# Side-chain edits in a minibinder for Oppiella nova phosphomevalonate kinase

The surface that the binder covers on phosphomevalonate kinase from Oppiella nova is largely helical, with contributions from a strand and several loops. It mixes exposed leucine and phenylalanine side chains with acidic and basic ones. The binder, a 63-residue minibinder, meets it mainly through its first, third and fourth helices.

Target sequence: MANKKPKTVLLISGKRKCGKDFCVDLLSKCLSDLVVFRIASPIKRQFAKDHNLDFDRLLDATLYKEDYRQQMVEWSERIRASDPNYFLRLTIDESNAKSKSIWILSDARRLCDVQYFKSSEEFKDTRVLAIRISASVETRVKRGWSFTVGVDDKETECGLDSYTDWDFVIDNDGSDEDLMNELQPIIKLINS

Starting binder sequence: SYEEPASLARRAYKQGSPDAYDELRRRAYAGDPEAVDAFIILLEFKGDDQALNALYIELDRQQ

The predicted pose of the binder on its target:
């Protein structure tokens, strides 16, 4: 079984409504042999598995029972406290990442997400690029953002506010063409 | 009459109903918050990462 390490890892980070998923889409169209994955993707499914909840129970709990949402948050935080990269490793294992030379993590939110790739022996020969997608408050409000207590004041949104070692900071206040121009240096670096 | 997003999600997941899937998707893409939540859960349980990524891209483009 091939246990291929990637040549390149892109760590995408940004506040709600900054447009980071659209940025990932544009990058994906300009690059080949890639996979996109999310740390958050397996959380609900794994919570259901660990608590013997079927689809109906989790659906009802999520839509109609705030207590289950809080229980899932507390459960995931307990796991992260003992193993900060548990969900990151889970999403890598569940994705087709091991067969791809370019990995794109579309939801980097915590220092441990960045450090997993930048600070580990496993990825020492990998080009790891930490990319912050930025949009002004005015732009984000225009896109439907409003400050929400319990979301915008939590680690999932603020966890990288003090991180300064971004390889790229991308301005997404303009047109789609402006954004593509902002992404060109990244694309050129990867293809060099 | 009106079918709740949770009911659409159940029919799409348990019965494989393409009509329920398409209607839930339509509402989620229109920005209905309950439909978005139900559709995400449906897609996560199906393991359909491609559809999840498409949904997140669309939600990023909406205002």
């Amino acid at each position: 079984m091939a246990n291929k390490k990637p040549k390149t890892v892109l760590l995408i980070s940004g506040k709600r409504k900054c447009g980071k998923d659209f940025c990932v889409d544009l990058l994906s169209k300009c690059l080949s042999d890639l996979v996109v994955f999310r740390i958050a993707s397996p959380i609900k499914r794994q919570f259901a598995k660990d608590h013997n909840l079927d689809f109906d129970r989790l659906l009802d709990a999520t839509l109609y029972k705030e207590d289950y949402r809080q229980q899932m948050v507390e459960w995931s935080e307990r796991i992260r406290a003992s193993d900060p990269n548990y969900f990151l490793r889970l999403t890598i294992d569940e994705s087709n990442a091991k067969s791809k030379s370019i990995w794109i993590l579309s939801d980097a939110r915590r220092l441990c997400d960045v450090q997993y790739f930048k600070s580990s022996e496993e990825f020492k020969d990998t080009r790891v690029l930490a990319i912050r997608i930025s949009a002004s408050v005015e732009t984000r409000v225009k896109r439907g953002w409003s400050f929400t207590v319990g979301v915008d004041d939590k680690e999932t949104e603020c966890g990288l506010d003090s991180y300064t070692d971004w390889d790229f900071v991308i301005d997404n206040d303009g047109s789609d063409e402006d954004l593509m121009n902002e992404l060109q240096p990244i694309i050129k670096l990867i293809n060099s | 009459s009106y079918e709740e997003p949770a009911s659409l999600a159940r029919r799409a997941y348990k019965q494989g109903s393409p009509d329920a899937y398409d209607e839930l998707r339509r509402r989620a893409y229109a920005g209905d918050p309950e439909a978005v939540d139900a559709f995400i859960i449906l897609l996560e349980f199906k393991g359909d990462d491609q559809a999840l990524n498409a949904l997140y891209i669309e939600l990023d483009r909406q205002q």

All structures and outcomes described here come from computational prediction of the interface, and none is measured. Each round applies one or more edits to the template, meaning the best design so far, and is compared with it.

1. The conservative edit Y13F in the binder is predicted to leave binding to the target as it is. Tyr13, on the first helix, rests against target Phe55, and phenylalanine does the same. The hydroxyl therefore seems to add little to this contact. The starting design remains the template.

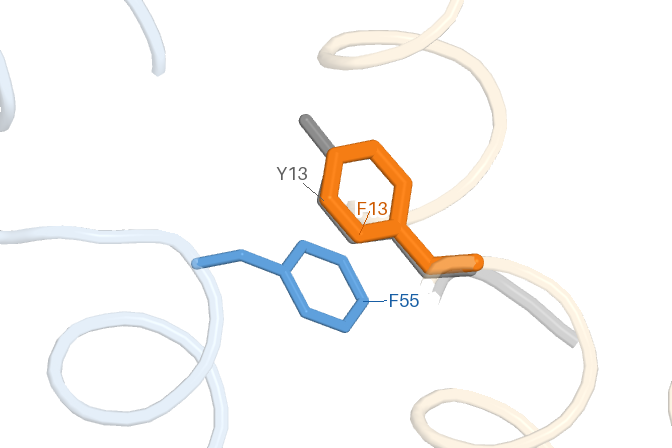
Y13F beside target Phe55, with the old side chain in gray, the new one in orange and target residues in blue. Each close-up shows one of several predicted models, with close polar atoms joined by dashes; the discussion ignores those that don't recur across predictions.

2. Under E44R, the interface is expected to become far weaker. Glu44, on the binder's third helix, forms a salt bridge with target Lys44 and a backbone hydrogen bond to target Arg45. The edited binder cannot be placed reliably on the target. A likely cause is that arginine brings positive charge to an already basic patch, replacing attraction with repulsion. Glu44 stays.

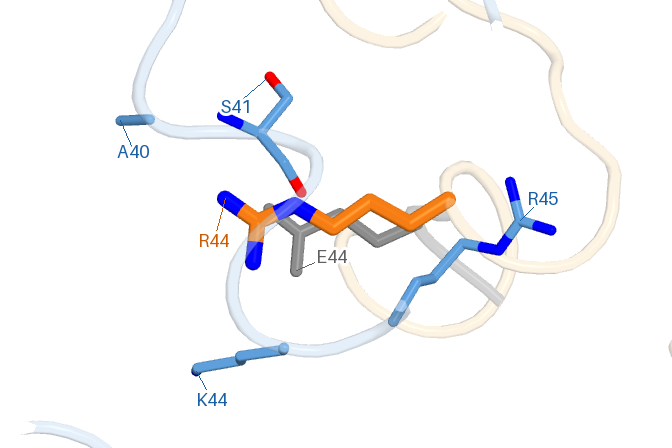
E44R with target Ala40, Ser41, Lys44 and Arg45.

3. Carrying F45Y+N53D+I57E, the binder forms a predicted interaction far weaker than that of the template. Binder Phe45 normally sits among target Ala48, Asp54, Phe55 and Leu58. On the fourth helix, Asn53 hydrogen-bonds to target Arg38 and Ile57 lies against target Asp21 and Asp25. The variant has no dependable bound structure. A hydroxyl in a mostly nonpolar pocket could be costly, as could new negative charge near the aspartates, but the effects cannot be separated. None of the edits is kept.

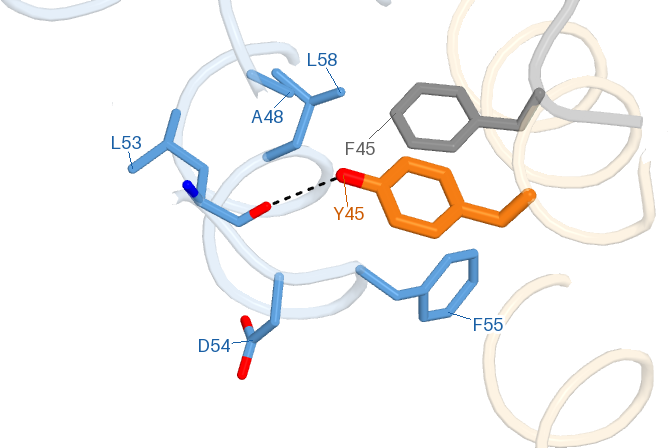
F45Y with target Ala48, Asp54, Phe55 and Leu58.

4. The shortening edit I41V in the binder leaves modelled binding about the same. Ile41, on the third helix, touches target Lys44, Phe55, Leu59 and Thr62, and valine reaches all but Phe55. Elsewhere, small packing contacts are both gained and lost. The site appears to tolerate a slightly smaller branched side chain, and the template is unchanged.

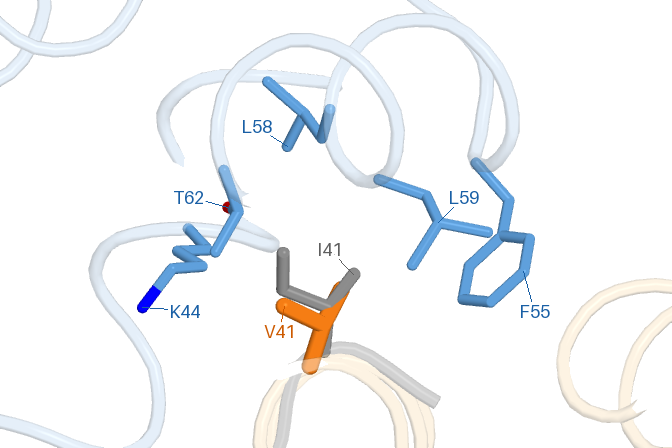
I41V with target Lys44, Phe55, Leu59 and Thr62.

5. Under I41G+I57M+D60E, the computed interface becomes weaker, and the binder's placement is uncertain. Glycine removes the packing side chain at position 41 and may loosen the helix, while methionine puts a longer chain by the target's aspartates. Binder Asp60 hydrogen-bonds to the backbone of target Lys20, Asp21 and Phe22, an arrangement that the longer glutamate might not reproduce. Any of these could contribute, and the set is discarded.

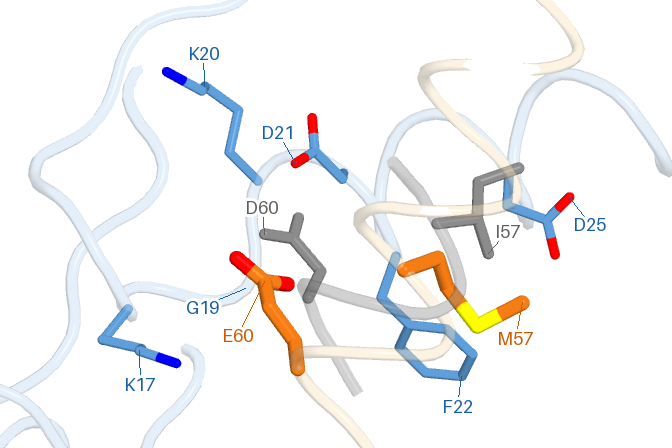
D60E and I57M with target Gly19, Lys20, Asp21, Phe22 and Asp25.

6. Carrying A6Y+I57F+L59Q, the binder is predicted to interact about as well as the template does. Tyr6, on the first helix, extends alanine's contact with target Leu59 to Thr62 and Leu63. Phe57 adds target Val24 to its neighbours, while binder position 59 makes no consistent contact in either form. Binder Ala9 loses touch with target Phe55. The added bulk brings no net benefit and is not adopted.

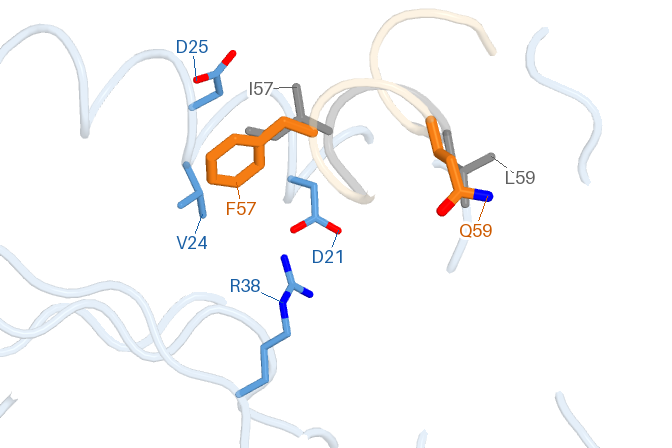
I57F and L59Q with target Asp21, Val24, Asp25 and Arg38.

7. The aromatic edit R61F in the binder is predicted to weaken binding. Arg61, late in the fourth helix, lies against target Phe22, but phenylalanine finds no lasting partner, and binder Ala9 slips from target Phe55. Arginine's long, flexible chain may reach a surface that a rigid ring cannot. It stays in the template.

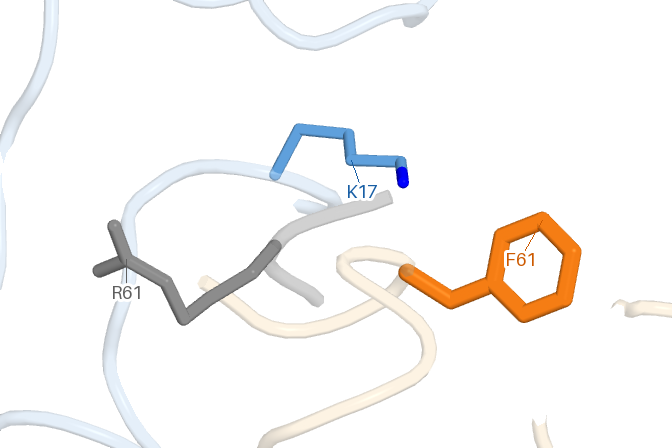
R61F near target Lys17, with the old binder superimposed on the new pose.

8. Under I57A, the modelled interface becomes stronger. Alanine keeps the contact with target Asp25 and gives up the one with Asp21. Binder Asn53 now packs against target Val36, and binder Arg10 against target Asp56. A small residue may let the helix settle without covering charged groups with hydrocarbon. Size is unlikely to be the whole explanation, since phenylalanine was tolerated alongside other edits in round 6. This design becomes the template.

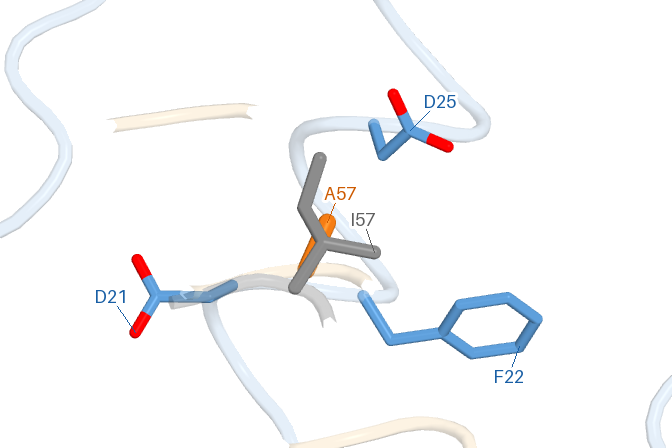
I57A with target Asp21, Phe22 and Asp25.

9. Carrying N53Q, the binder has a weaker computed interaction than the template. Asn53 packs against target Val36 and hydrogen-bonds to its backbone, whereas glutamine holds no stable contact. The salt bridge from binder Glu44 to target Lys44 also disappears. Since the amide group is the same, the extra methylene probably carries it out of position. Asparagine is retained.

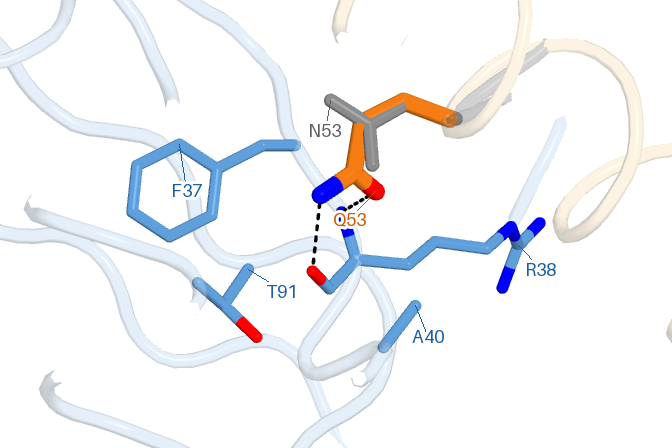
N53Q near target Phe37, Arg38 and Ala40, with the old binder superimposed on the new pose.

10. The enlarging edit D49Y in the binder leaves predicted binding essentially unchanged. Asp49, early in the fourth helix, hydrogen-bonds to target Ser41. Tyrosine instead packs against target Ser41 and Glu94 and hydrogen-bonds to Arg45 and Glu94. The new contacts may do no more than replace the old one, and the edit is not carried forward.

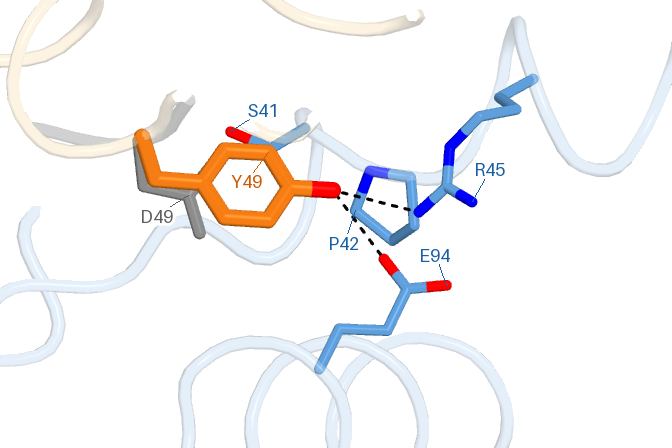
D49Y with target Ser41, Arg45 and Glu94.

11. Under G47W, the interface is expected to become neither stronger nor weaker. Gly47, in the loop before the binder's fourth helix, only grazes target Arg45, while tryptophan lies against both Arg45 and Glu94. Meanwhile binder Ala9, Arg10 and Phe45 lose packing with target Phe55, Asp56 and Ala48, respectively, which may cancel the gain. The template keeps its glycine.

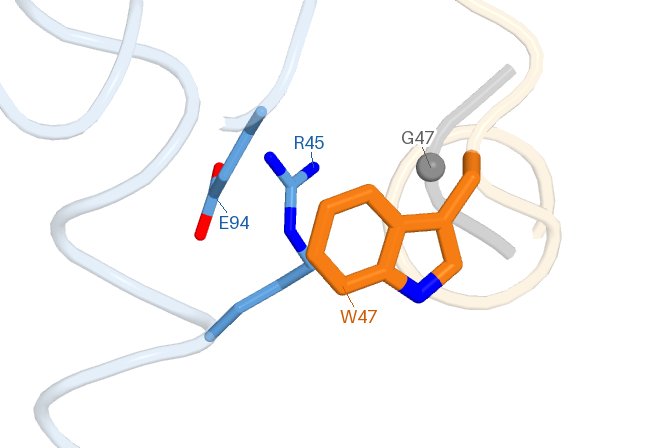
G47W with target Arg45 and Glu94.

12. Carrying A6S+D37E+L52E, the binder forms a stronger predicted interaction than the template. Ser6 keeps the contact with target Leu59 and adds a hydrogen bond to Tyr64, as does the unedited binder Glu34. On the third helix, Asp37 scarcely met target Leu63, but Glu37 packs against it and forms a salt bridge with target Arg69. On the fourth, Glu52 replaces a marginal leucine, lying along target Arg38 and taking over the hydrogen bond to Ser41 from binder Asp49. Each edit finds a plausible polar partner, though none can be credited alone. All three enter the template.

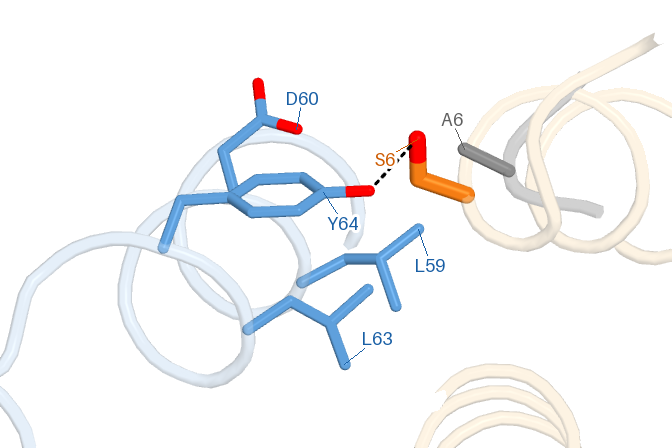
A6S with target Leu59, Leu63 and Tyr64.

13. The hydrophobic set Y13V+N53L+Q63W in the binder is predicted to weaken binding. Val13 still touches target Phe55, and Trp63, at the binder's C-terminus, still touches target Arg143. Leu53 packs against target Val36 and Arg38 but cannot make asparagine's hydrogen bonds to them. Binder Glu44 and Glu52 gain salt bridges to Arg38, while Glu37 loses its bridge to target Arg69. The lost hydrogen bonds are one possible cause, consistent with round 9. The template stands.

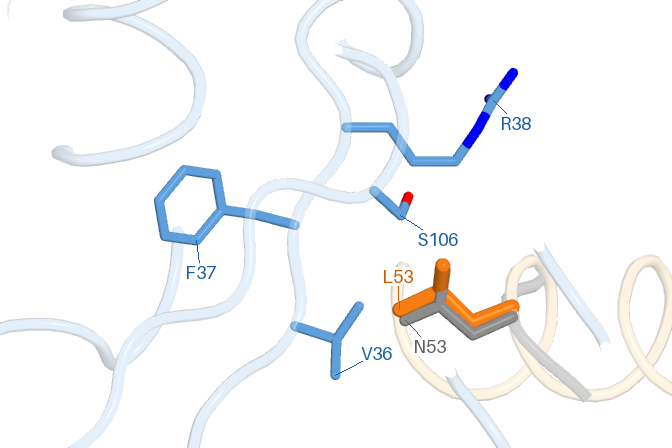
N53L with target Val36, Phe37, Arg38 and Ser106.

14. Under E37K+E44Q+Y56F, the computed interface becomes far weaker. Binder Lys37 and Gln44 lose the salt bridges to target Arg69 and Lys44, respectively, and the hydrogen bonds to target Tyr64 vanish. Phe56, on the binder's fourth helix, retains tyrosine's packing against target Asp21 and Arg38. Removing negative charge opposite basic residues is the likeliest explanation, in line with round 2, although no edit is isolated here. The set is dropped.

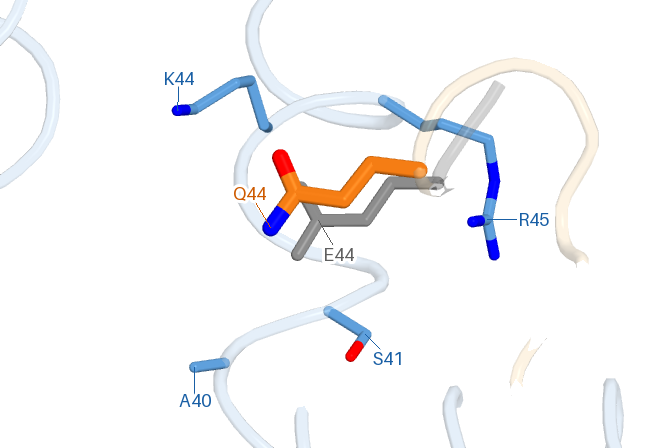
E44Q with target Ala40, Ser41, Lys44 and Arg45.

15. Carrying Y13E+E37K+N53I, the binder is expected to interact far more weakly than the template. Glu13 places a charge against target Phe55, and Lys37 no longer holds either target Leu63 or Arg69. Ile53 trades hydrogen bonds for packing against target Asp21, Val24 and Arg38. The bonds to target Tyr64 are again lost. E37K is shared with round 14, which makes it a suspect without establishing its part. These edits are also left behind.

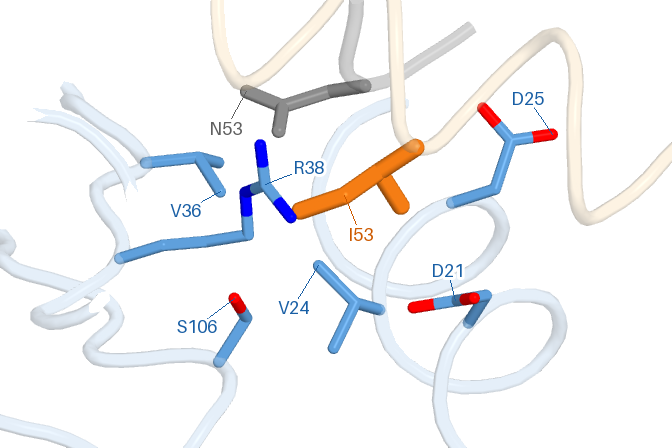
N53I with target Asp21, Val24, Asp25, Val36 and Arg38.

16. The terminal edit Q63Y in the binder weakens modelled binding. Glutamine and tyrosine both lie against target Arg143, so the contacts do not explain the difference. The template keeps Gln63.

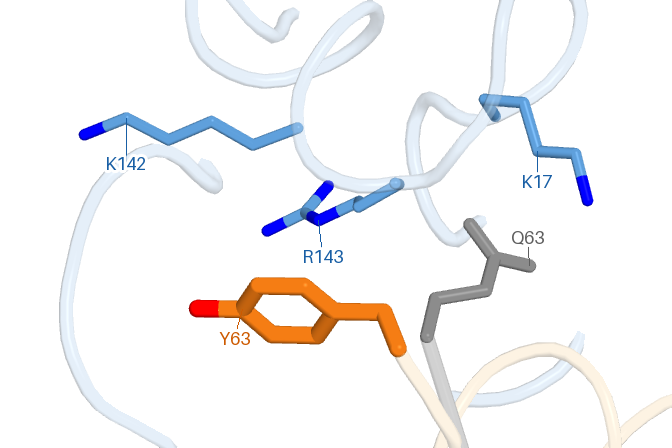
Q63Y with target Lys17, Lys142 and Arg143.

17. Under D49L, the predicted interface becomes stronger. In this template, binder Asp49 only brushes target Val36, Ser41 and Ser95. Leucine packs against target Phe37 and Ser95, and binder Gln63 gains a hydrogen bond to target Lys17. With Glu52 now bonded to Ser41, position 49 seems free to take a nonpolar side chain. Tyrosine, which brought no gain on an earlier template, lay against a different, more polar patch. D49L is kept.

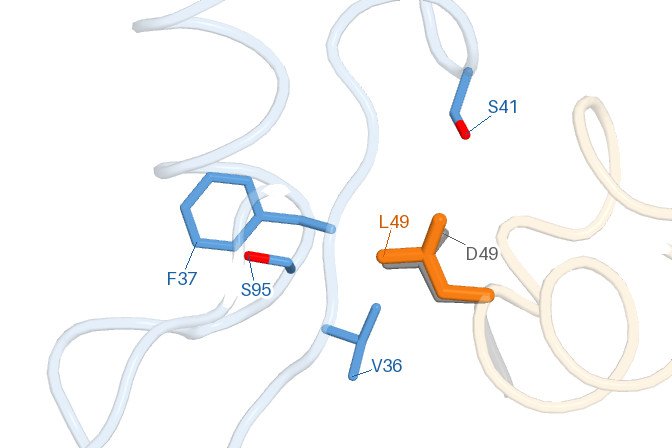
D49L with target Val36, Phe37, Ser41 and Ser95.

The best design overall carries A6S+D37E+D49L+L52E+I57A. Its interface is modelled with confidence and is predicted to be far stronger than that of the starting binder.

Final binder sequence: SYEEPSSLARRAYKQGSPDAYDELRRRAYAGDPEAVEAFIILLEFKGDLQAENALYAELDRQQ

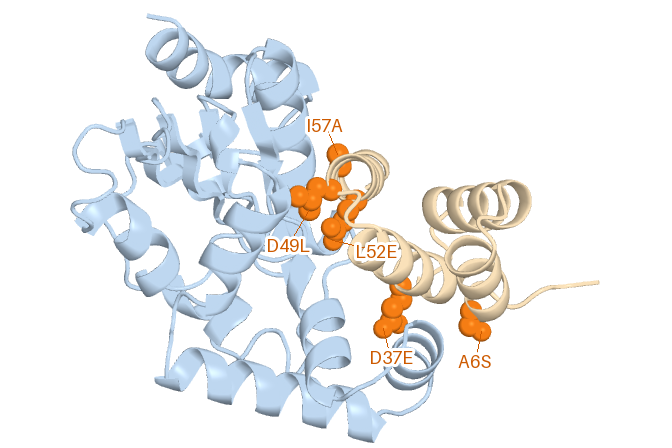
The final complex, with the target in pale blue, the binder in pale orange and side chains that differ from the start as orange spheres.

For this target, the predictions favor nonpolar packing supported by well-placed polar groups. Binder Ala9, Tyr13, Ile41 and Phe45 cover the patch around target Phe55, Leu58 and Leu59, with phenylalanine tolerated at 13 and valine at 41. Leucine at 49 adds packing against target Phe37, and alanine is preferred to isoleucine at 57, beside the target's aspartates.

The modelled charge pairs place binder glutamates at 44 and 37 opposite target Lys44 and Arg69, and binder Arg10 and Lys14 opposite target Asp56. Ser6 and Glu52, favored as a set with Glu37, hydrogen-bond to target Tyr64 and Ser41. Asn53 and Asp60 offer short polar side chains to the target's backbone, although Asp60 is never varied alone.

The predictions argue against positive charge at binder position 44 and, less directly, at 37. They also disfavor replacing Asn53 or putting aromatic rings at 61 and 63. Large rings at 6, 47 and 49 add contacts without a computed gain in the designs tried, so extra bulk alone is not what this surface appears to need.